The target is gp15, a head completion protein of Bacillus phage SPP1.

Target sequence: MDIQRVKRLLSITNDKHDEYLTEMVPLLVEFAKDECHNPFIDKDGNESIPSGVLIFVAKAAQFYMTNAGLTGRSMDTVSYNFATEIPSTILKKLNPYRKMAR

The starting design is a helical minibinder of 67 residues: PSLLERLGRKVLDLFRRVFTGQINAATRRLLASARRDLEEMQARGETRTPLGRLLERIFYMLAKKMQ

This is the structural model for those sequences.
Amino acid sequence: MDIQRVKRLLSITNDKHDEYLTEMVPLLVEFAKDECHNPFIDKDGNESIPSGVLIFVAKAAQFYMTNAGLTGRSMDTVSYNFATEIPSTILKKLNPYRKMAR
Amino acid sequence: PSLLERLGRKVLDLFRRVFTGQINAATRRLLASARRDLEEMQARGETRTPLGRLLERIFYMLAKKMQ
């Protein structure tokens, strides 16, 4: 997964968090597929991630990076947001892509 | 606290330790503790939600990076 689009969306201009993003971005894409009940597969069988879903992935990656303390500001935020749940303001970005639960 | 909250906090702590290069004996004890929580969640079927599956995937990614 190419993290450069995520870095641009987050205005990250260095490579300090590249290892984190390389590992987390694909996992958050899978979360988005699960949450939306949508594999984001085009007619040729290739993964085709909508731009709005990529924005969600970027914001979720930023949320966890902050909460894990990789930015030096995480502990107060983690306590307030229960650390593990993506905030509803971020989750709502997936709403246009949600399909009915099967 | 729920198993999800307990596992999530351990996974985030492991995450910080792994990505800041702080892999020591305490980190390995935390991994073992998180593994026990994950196994309990799996037994209860609690890893079938999107968040549960995400935490499971993060845990396995972290465990692999620690080997």

The target's site combines a hydrophobic helical face (Met24, Leu27, Leu28, Phe31, Tyr64), an acidic rim (Glu19, Glu23, Glu30, Asp34, Glu35) and loop residues from Gly69 to Ile86. All structures and binding outcomes here are computed predictions, not measurements. Mutated residues always belong to the binder, and the residues they touch to the target.

Does changing Leu12 to Tyr, Leu54 to Asn and Met61 to His hurt binding? Leu12 rests on target Ala83, Leu54 among Leu27, Leu28, Phe31 and Tyr64, and Met61 against Glu23 and Leu27. Yes, predicted binding is far worse. The mutant cannot be placed reliably, so its contacts are unknown, though polar Asn on a hydrophobic face is a plausible culprit.

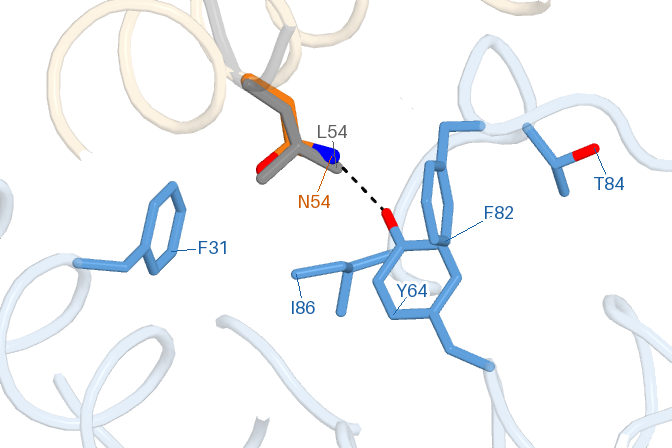
Leu54 to Asn near target Phe31 and Tyr64, with the old binder overlaid on the new pose (old side chain gray, new orange, target blue). Dashes in these pictures mark polar contacts in a single prediction; the discussion ignores those that don't recur across predictions.

Suppose we change Leu4 to Gln and Arg16 to Thr, where Leu4 grazes target Thr84 and Arg16 leans on Ala68. Is that an upgrade? No, the prediction is a wash. Gln4 hydrogen-bonds to Glu85 and Thr16 to the Ala68 backbone, but such bonds may only replace ones made with water.

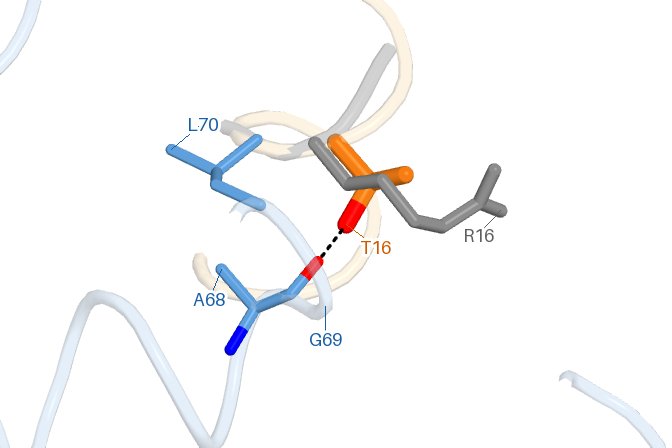
Arg16 to Thr beside target Ala68, Gly69 and Leu70.

Binder Ile58 sits against target Met24. With Ile58 to Met, would the binder hold on more firmly? Yes, it is predicted to, and this mutant becomes the current lead. Met58 reaches Leu27 as well as Met24, probably because a longer, unbranched side chain follows the hydrophobic surface better.

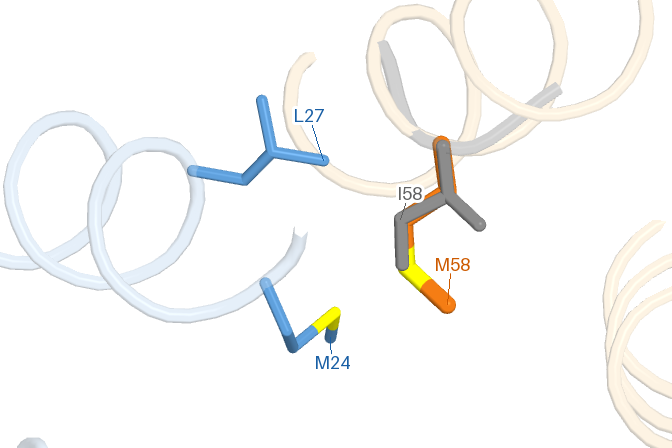
Ile58 to Met with target Met24 and Leu27.

Should a mutant with Arg16 to His, Leu51 to His and Lys64 to Arg bind worse than the current lead? Arg16 touches target Ala68, Leu51 touches Glu85, and Lys64 has no lasting partner. No, it is expected to bind slightly better, and all three mutations carry forward. His16 hydrogen-bonds to the backbone of Ala68 and Gly69, His51 to that of Thr84, and Arg64 forms a salt bridge with Glu23. Exposed loop backbone likely suits polar partners, but no single mutation can take the credit.

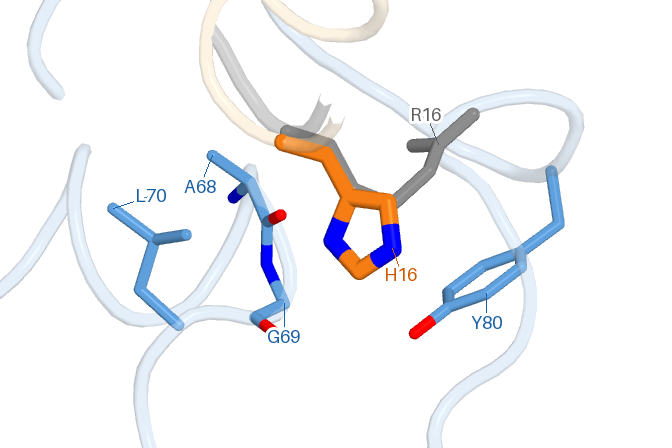
Arg16 to His with target Ala68, Gly69, Leu70 and Tyr80.

Does changing Arg9 to Gln and Lys65 to Arg hurt? Arg9 skims target Tyr80, Phe82 and Thr84, while Lys65 pairs with Glu19 and Glu23. No, computed binding is essentially unchanged. Gln9 settles on Val78, and Arg65 keeps the salt bridges, suggesting that either positive side chain serves.

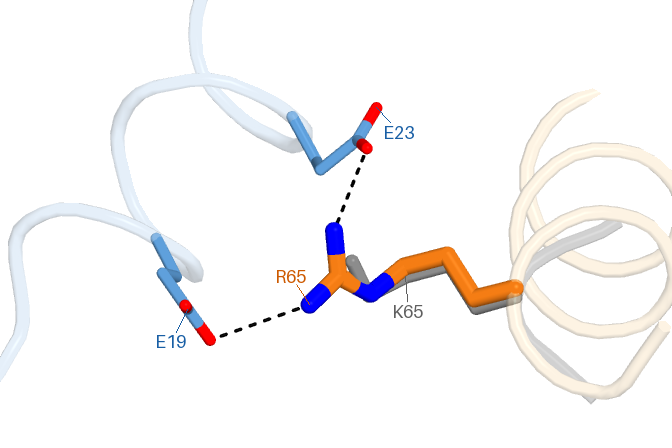
Lys65 to Arg with target Glu19 and Glu23.

Would Arg9 to Gln alone be an upgrade, given how lightly Arg9 meets the target loop? No, the predictions come out about even. Gln9 now hydrogen-bonds to the Phe82 backbone and lies against Thr84. Its partners differ from those in the previous mutant, which hints at a loosely defined contact.

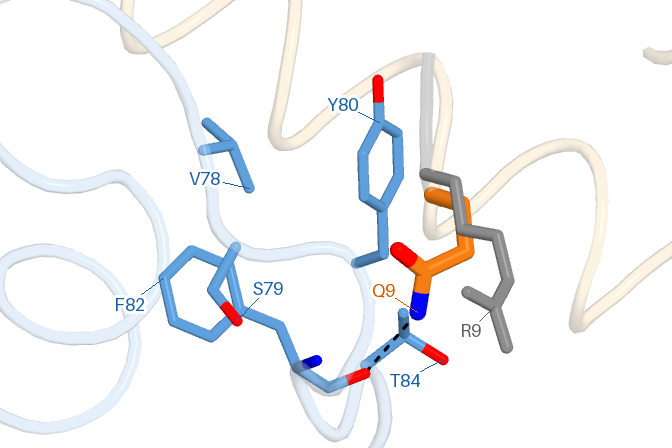
Arg9 to Gln near target Val78, Tyr80, Phe82 and Thr84.

With Leu12 to Val, Phe19 to Lys and Met61 to Asn, would the grip be firmer? In the current lead, Leu12 touches target Tyr64 and Asn67, Phe19 covers Glu19, Tyr20, Glu23 and Leu70, and Met61 meets Glu23 and Leu27. No, the modelled grip is far weaker. The binder shifts, Val12 moves to Tyr80 and Phe82, Lys19 keeps only Glu19, and Asn61 hardly reaches the target. Lost hydrophobic bulk is the likely cause.

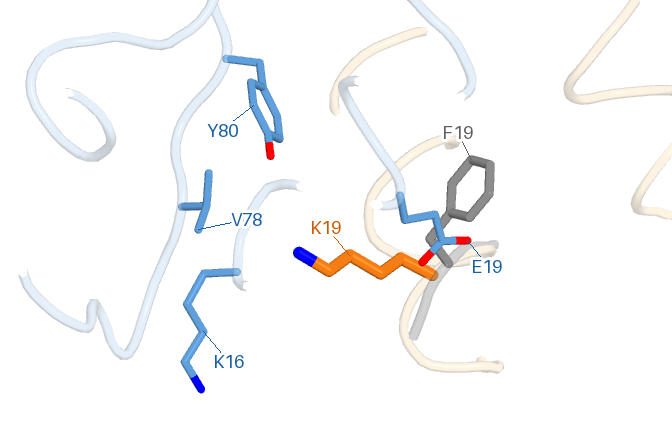
Phe19 to Lys near target Lys16, Glu19, Val78 and Tyr80, with the old binder overlaid on the new pose.

Should Lys65 to Arg alone, at the salt bridges to target Glu19 and Glu23, weaken binding? No, it is expected to roughly match the current lead. Arg65 pairs with the same glutamates, so charge probably matters more than shape here.

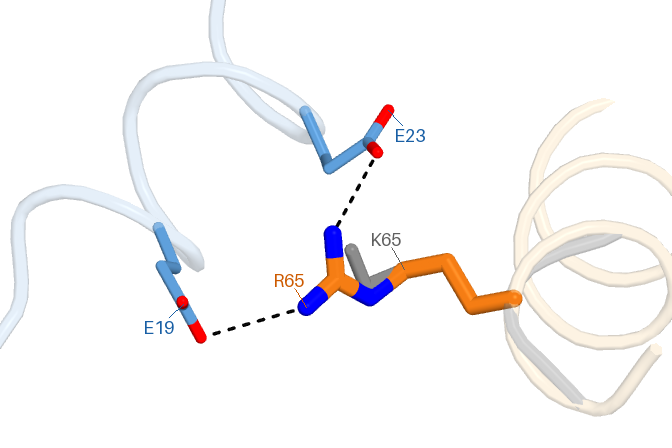
Lys65 to Arg beside target Glu19 and Glu23.

Does combining Phe19 to Glu, Pro50 to Lys and His51 to Leu hurt? Phe19 lies over target Tyr20, Leu70 and the nearby glutamates, Pro50 against Phe31, Asp34 and Glu35, and His51 by Thr84 and Glu85. Yes, predicted binding falls sharply. No trustworthy pose emerges, but a negative charge facing the acidic rim could well be repelled.

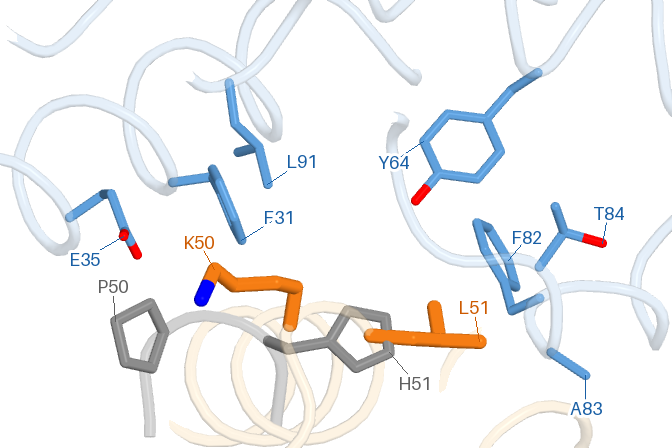
His51 to Leu and Pro50 to Lys, with target residues including Phe31, Glu35 and Thr84.

Suppose we change Gly8 to Thr and Arg64 to Thr, where Gly8 just brushes target Thr84 and Arg64 pairs with Glu23. Is that an upgrade? No, it is a computed wash. Thr8 presses on Thr84, while Thr64 loses the salt bridge. The effects may cancel, or both may be small.

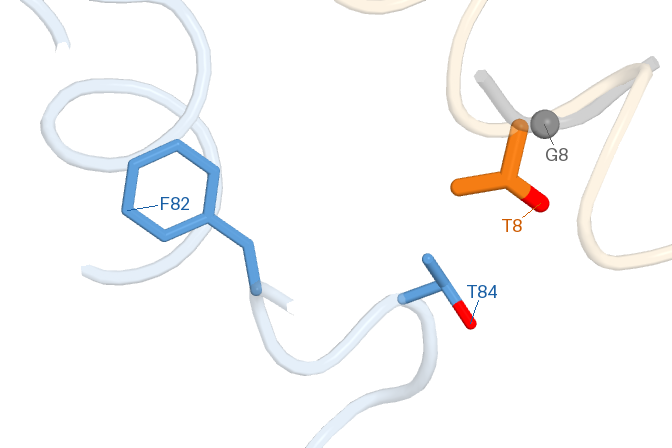
Gly8 to Thr with target Phe82 and Thr84.

Would Phe15 to Trp, Pro50 to Lys and Leu54 to Ile give a firmer hold? Phe15 touches target Met24 and Ala68, Pro50 meets Phe31, Asp34 and Glu35, and Leu54 nestles in the hydrophobic face. No, the predicted hold is far weaker. Trp15 contacts Tyr20, Ala68 and Leu70, and Lys50 even gains a salt bridge to Glu35, but Ile54 trades Leu27 and Leu28 for Met24. Altered shape may spoil the fit, though the blame cannot be apportioned.

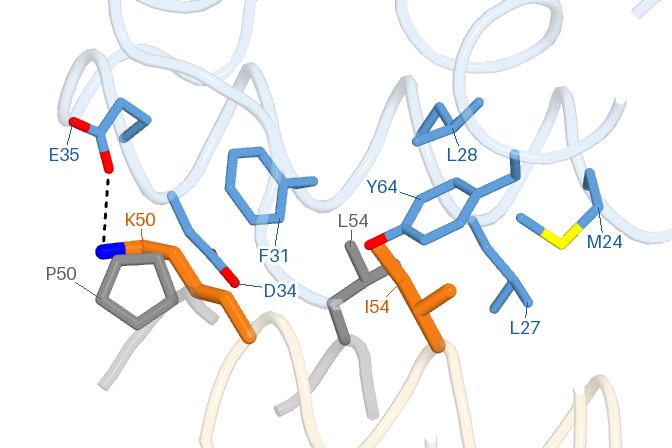
Leu54 to Ile and Pro50 to Lys, with target residues including Met24, Leu27, Leu28, Phe31 and Glu35.

Binder His16 hydrogen-bonds to the target backbone at Ala68 and Gly69. Should a His16 to Met mutant bind worse? Yes, it is predicted to be worse than the current lead. Met16 merely rests on Ala68, and its side chain cannot replace those hydrogen bonds, which likely explains the loss.

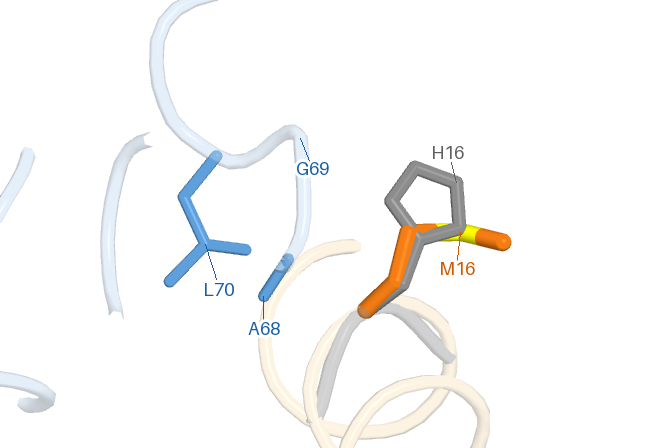
His16 to Met beside target Ala68, Gly69 and Leu70.

Does changing Leu12 to Phe, Phe19 to Met and Leu54 to His hurt? Leu12 contacts target Tyr64 and Asn67, Phe19 spans Glu19, Tyr20, Glu23 and Leu70, and Leu54 meets Leu27, Leu28, Phe31 and Tyr64. Yes, modelled binding suffers greatly. Phe12 finds Tyr64 and Phe82, Met19 retains only Leu70, and His54 hydrogen-bonds to Tyr64 but loses Leu28. The new bond probably cannot repay the lost nonpolar packing.

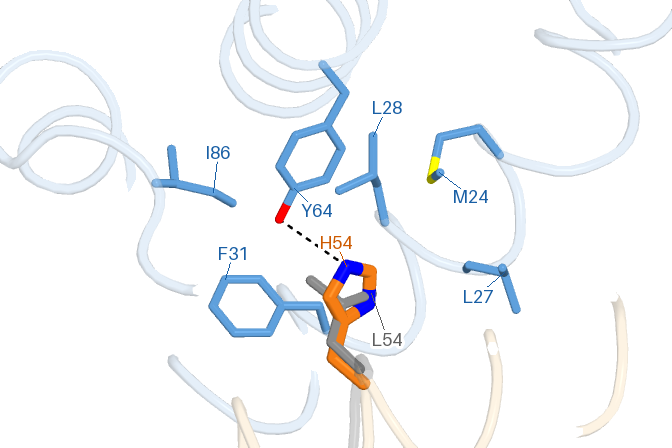
Leu54 to His among target Met24, Leu27, Leu28, Phe31, Tyr64 and Ile86.

Suppose we change only Arg64 to Asn, at the salt bridge to target Glu23. Is that an upgrade? No, predicted binding stays about level. Asn64 makes no persistent contact, so that bridge seems dispensable, perhaps because binder Lys65 already engages Glu23.

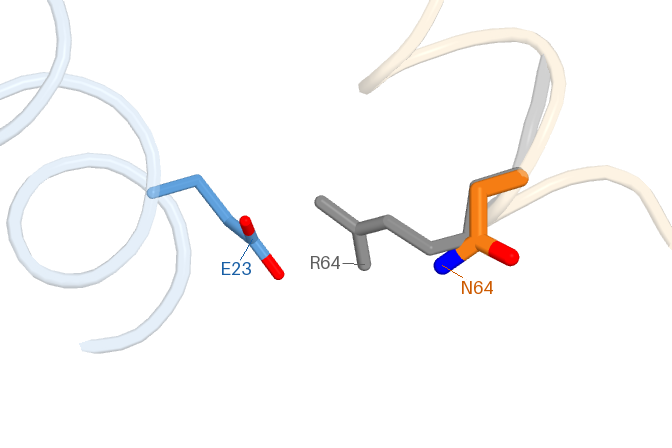
Arg64 to Asn with target Glu23.

With Arg9 to Gln and Phe15 to Ile, would the binder hold on more firmly? Arg9 only skims the target loop, and Phe15 rests on Met24 and Ala68. Yes, slightly more firmly in the prediction, and both mutations join the current lead. Gln9 bonds to the Phe82 backbone, Ile15 touches Tyr20 and Ala68, and binder Met58 picks up Leu27 again. Since Gln9 alone makes little difference, the gain probably involves Ile15, whose smaller size may let the binder settle.

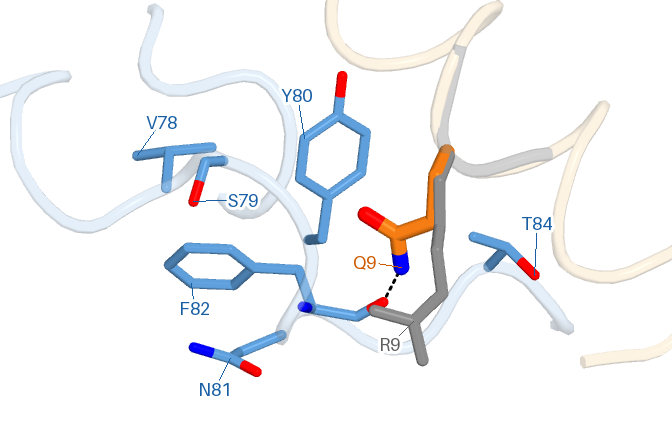
Arg9 to Gln along the target loop, including Tyr80, Phe82 and Thr84.

Should Lys65 to Arg weaken binding in this new setting, where Lys65 still pairs with target Glu19 and Glu23? No, expected binding is about the same. Arg65 preserves the salt bridges, again suggesting that the two residues are interchangeable here.

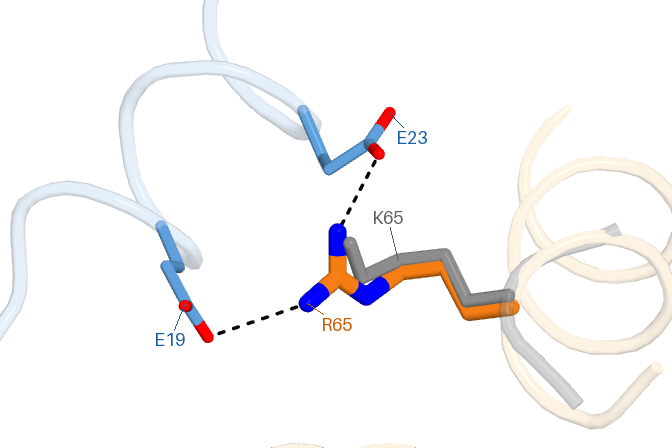
Lys65 to Arg next to target Glu19 and Glu23.

The best design overall carries Arg9 to Gln, Phe15 to Ile, Arg16 to His, Leu51 to His, Ile58 to Met and Lys64 to Arg. Its interface is modelled with confidence, and it is predicted to bind far better than the start.

Its sequence is: PSLLERLGQKVLDLIHRVFTGQINAATRRLLASARRDLEEMQARGETRTPHGRLLERMFYMLARKMQ

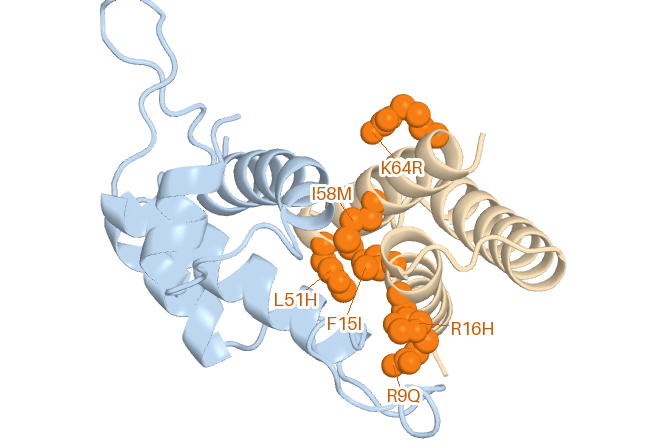
The whole complex, with the target pale blue, the binder pale orange and side chains that differ from the start as orange spheres.

So what does this target want? On its hydrophobic face, the predictions favor well-fitted nonpolar side chains from the binder's third helix: Leu54, Met58 and Met61, with Pro50 at the edge. Met58 is the one improvement seen as a lone mutation. From the first helix, they favor Leu12, Ile15 and aromatic Phe19 for packing, and His16 for hydrogen bonds to the target's backbone, a role that Met cannot fill.

Along the acidic rim, the favored design offers positive charge through binder Arg53, Arg57 and either Lys or Arg at 65, while position 64 is forgiving. Binder Gln9 and His51 also bond to loop backbone, though neither shows a benefit on its own.

The predictions discourage polar or differently branched residues at binder position 54, loss of the aromatic ring at 19, polar residues at 61, Lys at 50, and resizing Leu12. These warnings all come from mutants with several mutations, so each is provisional. Across the series, preserving the hydrophobic fit appears to matter more than adding another hydrogen bond or salt bridge.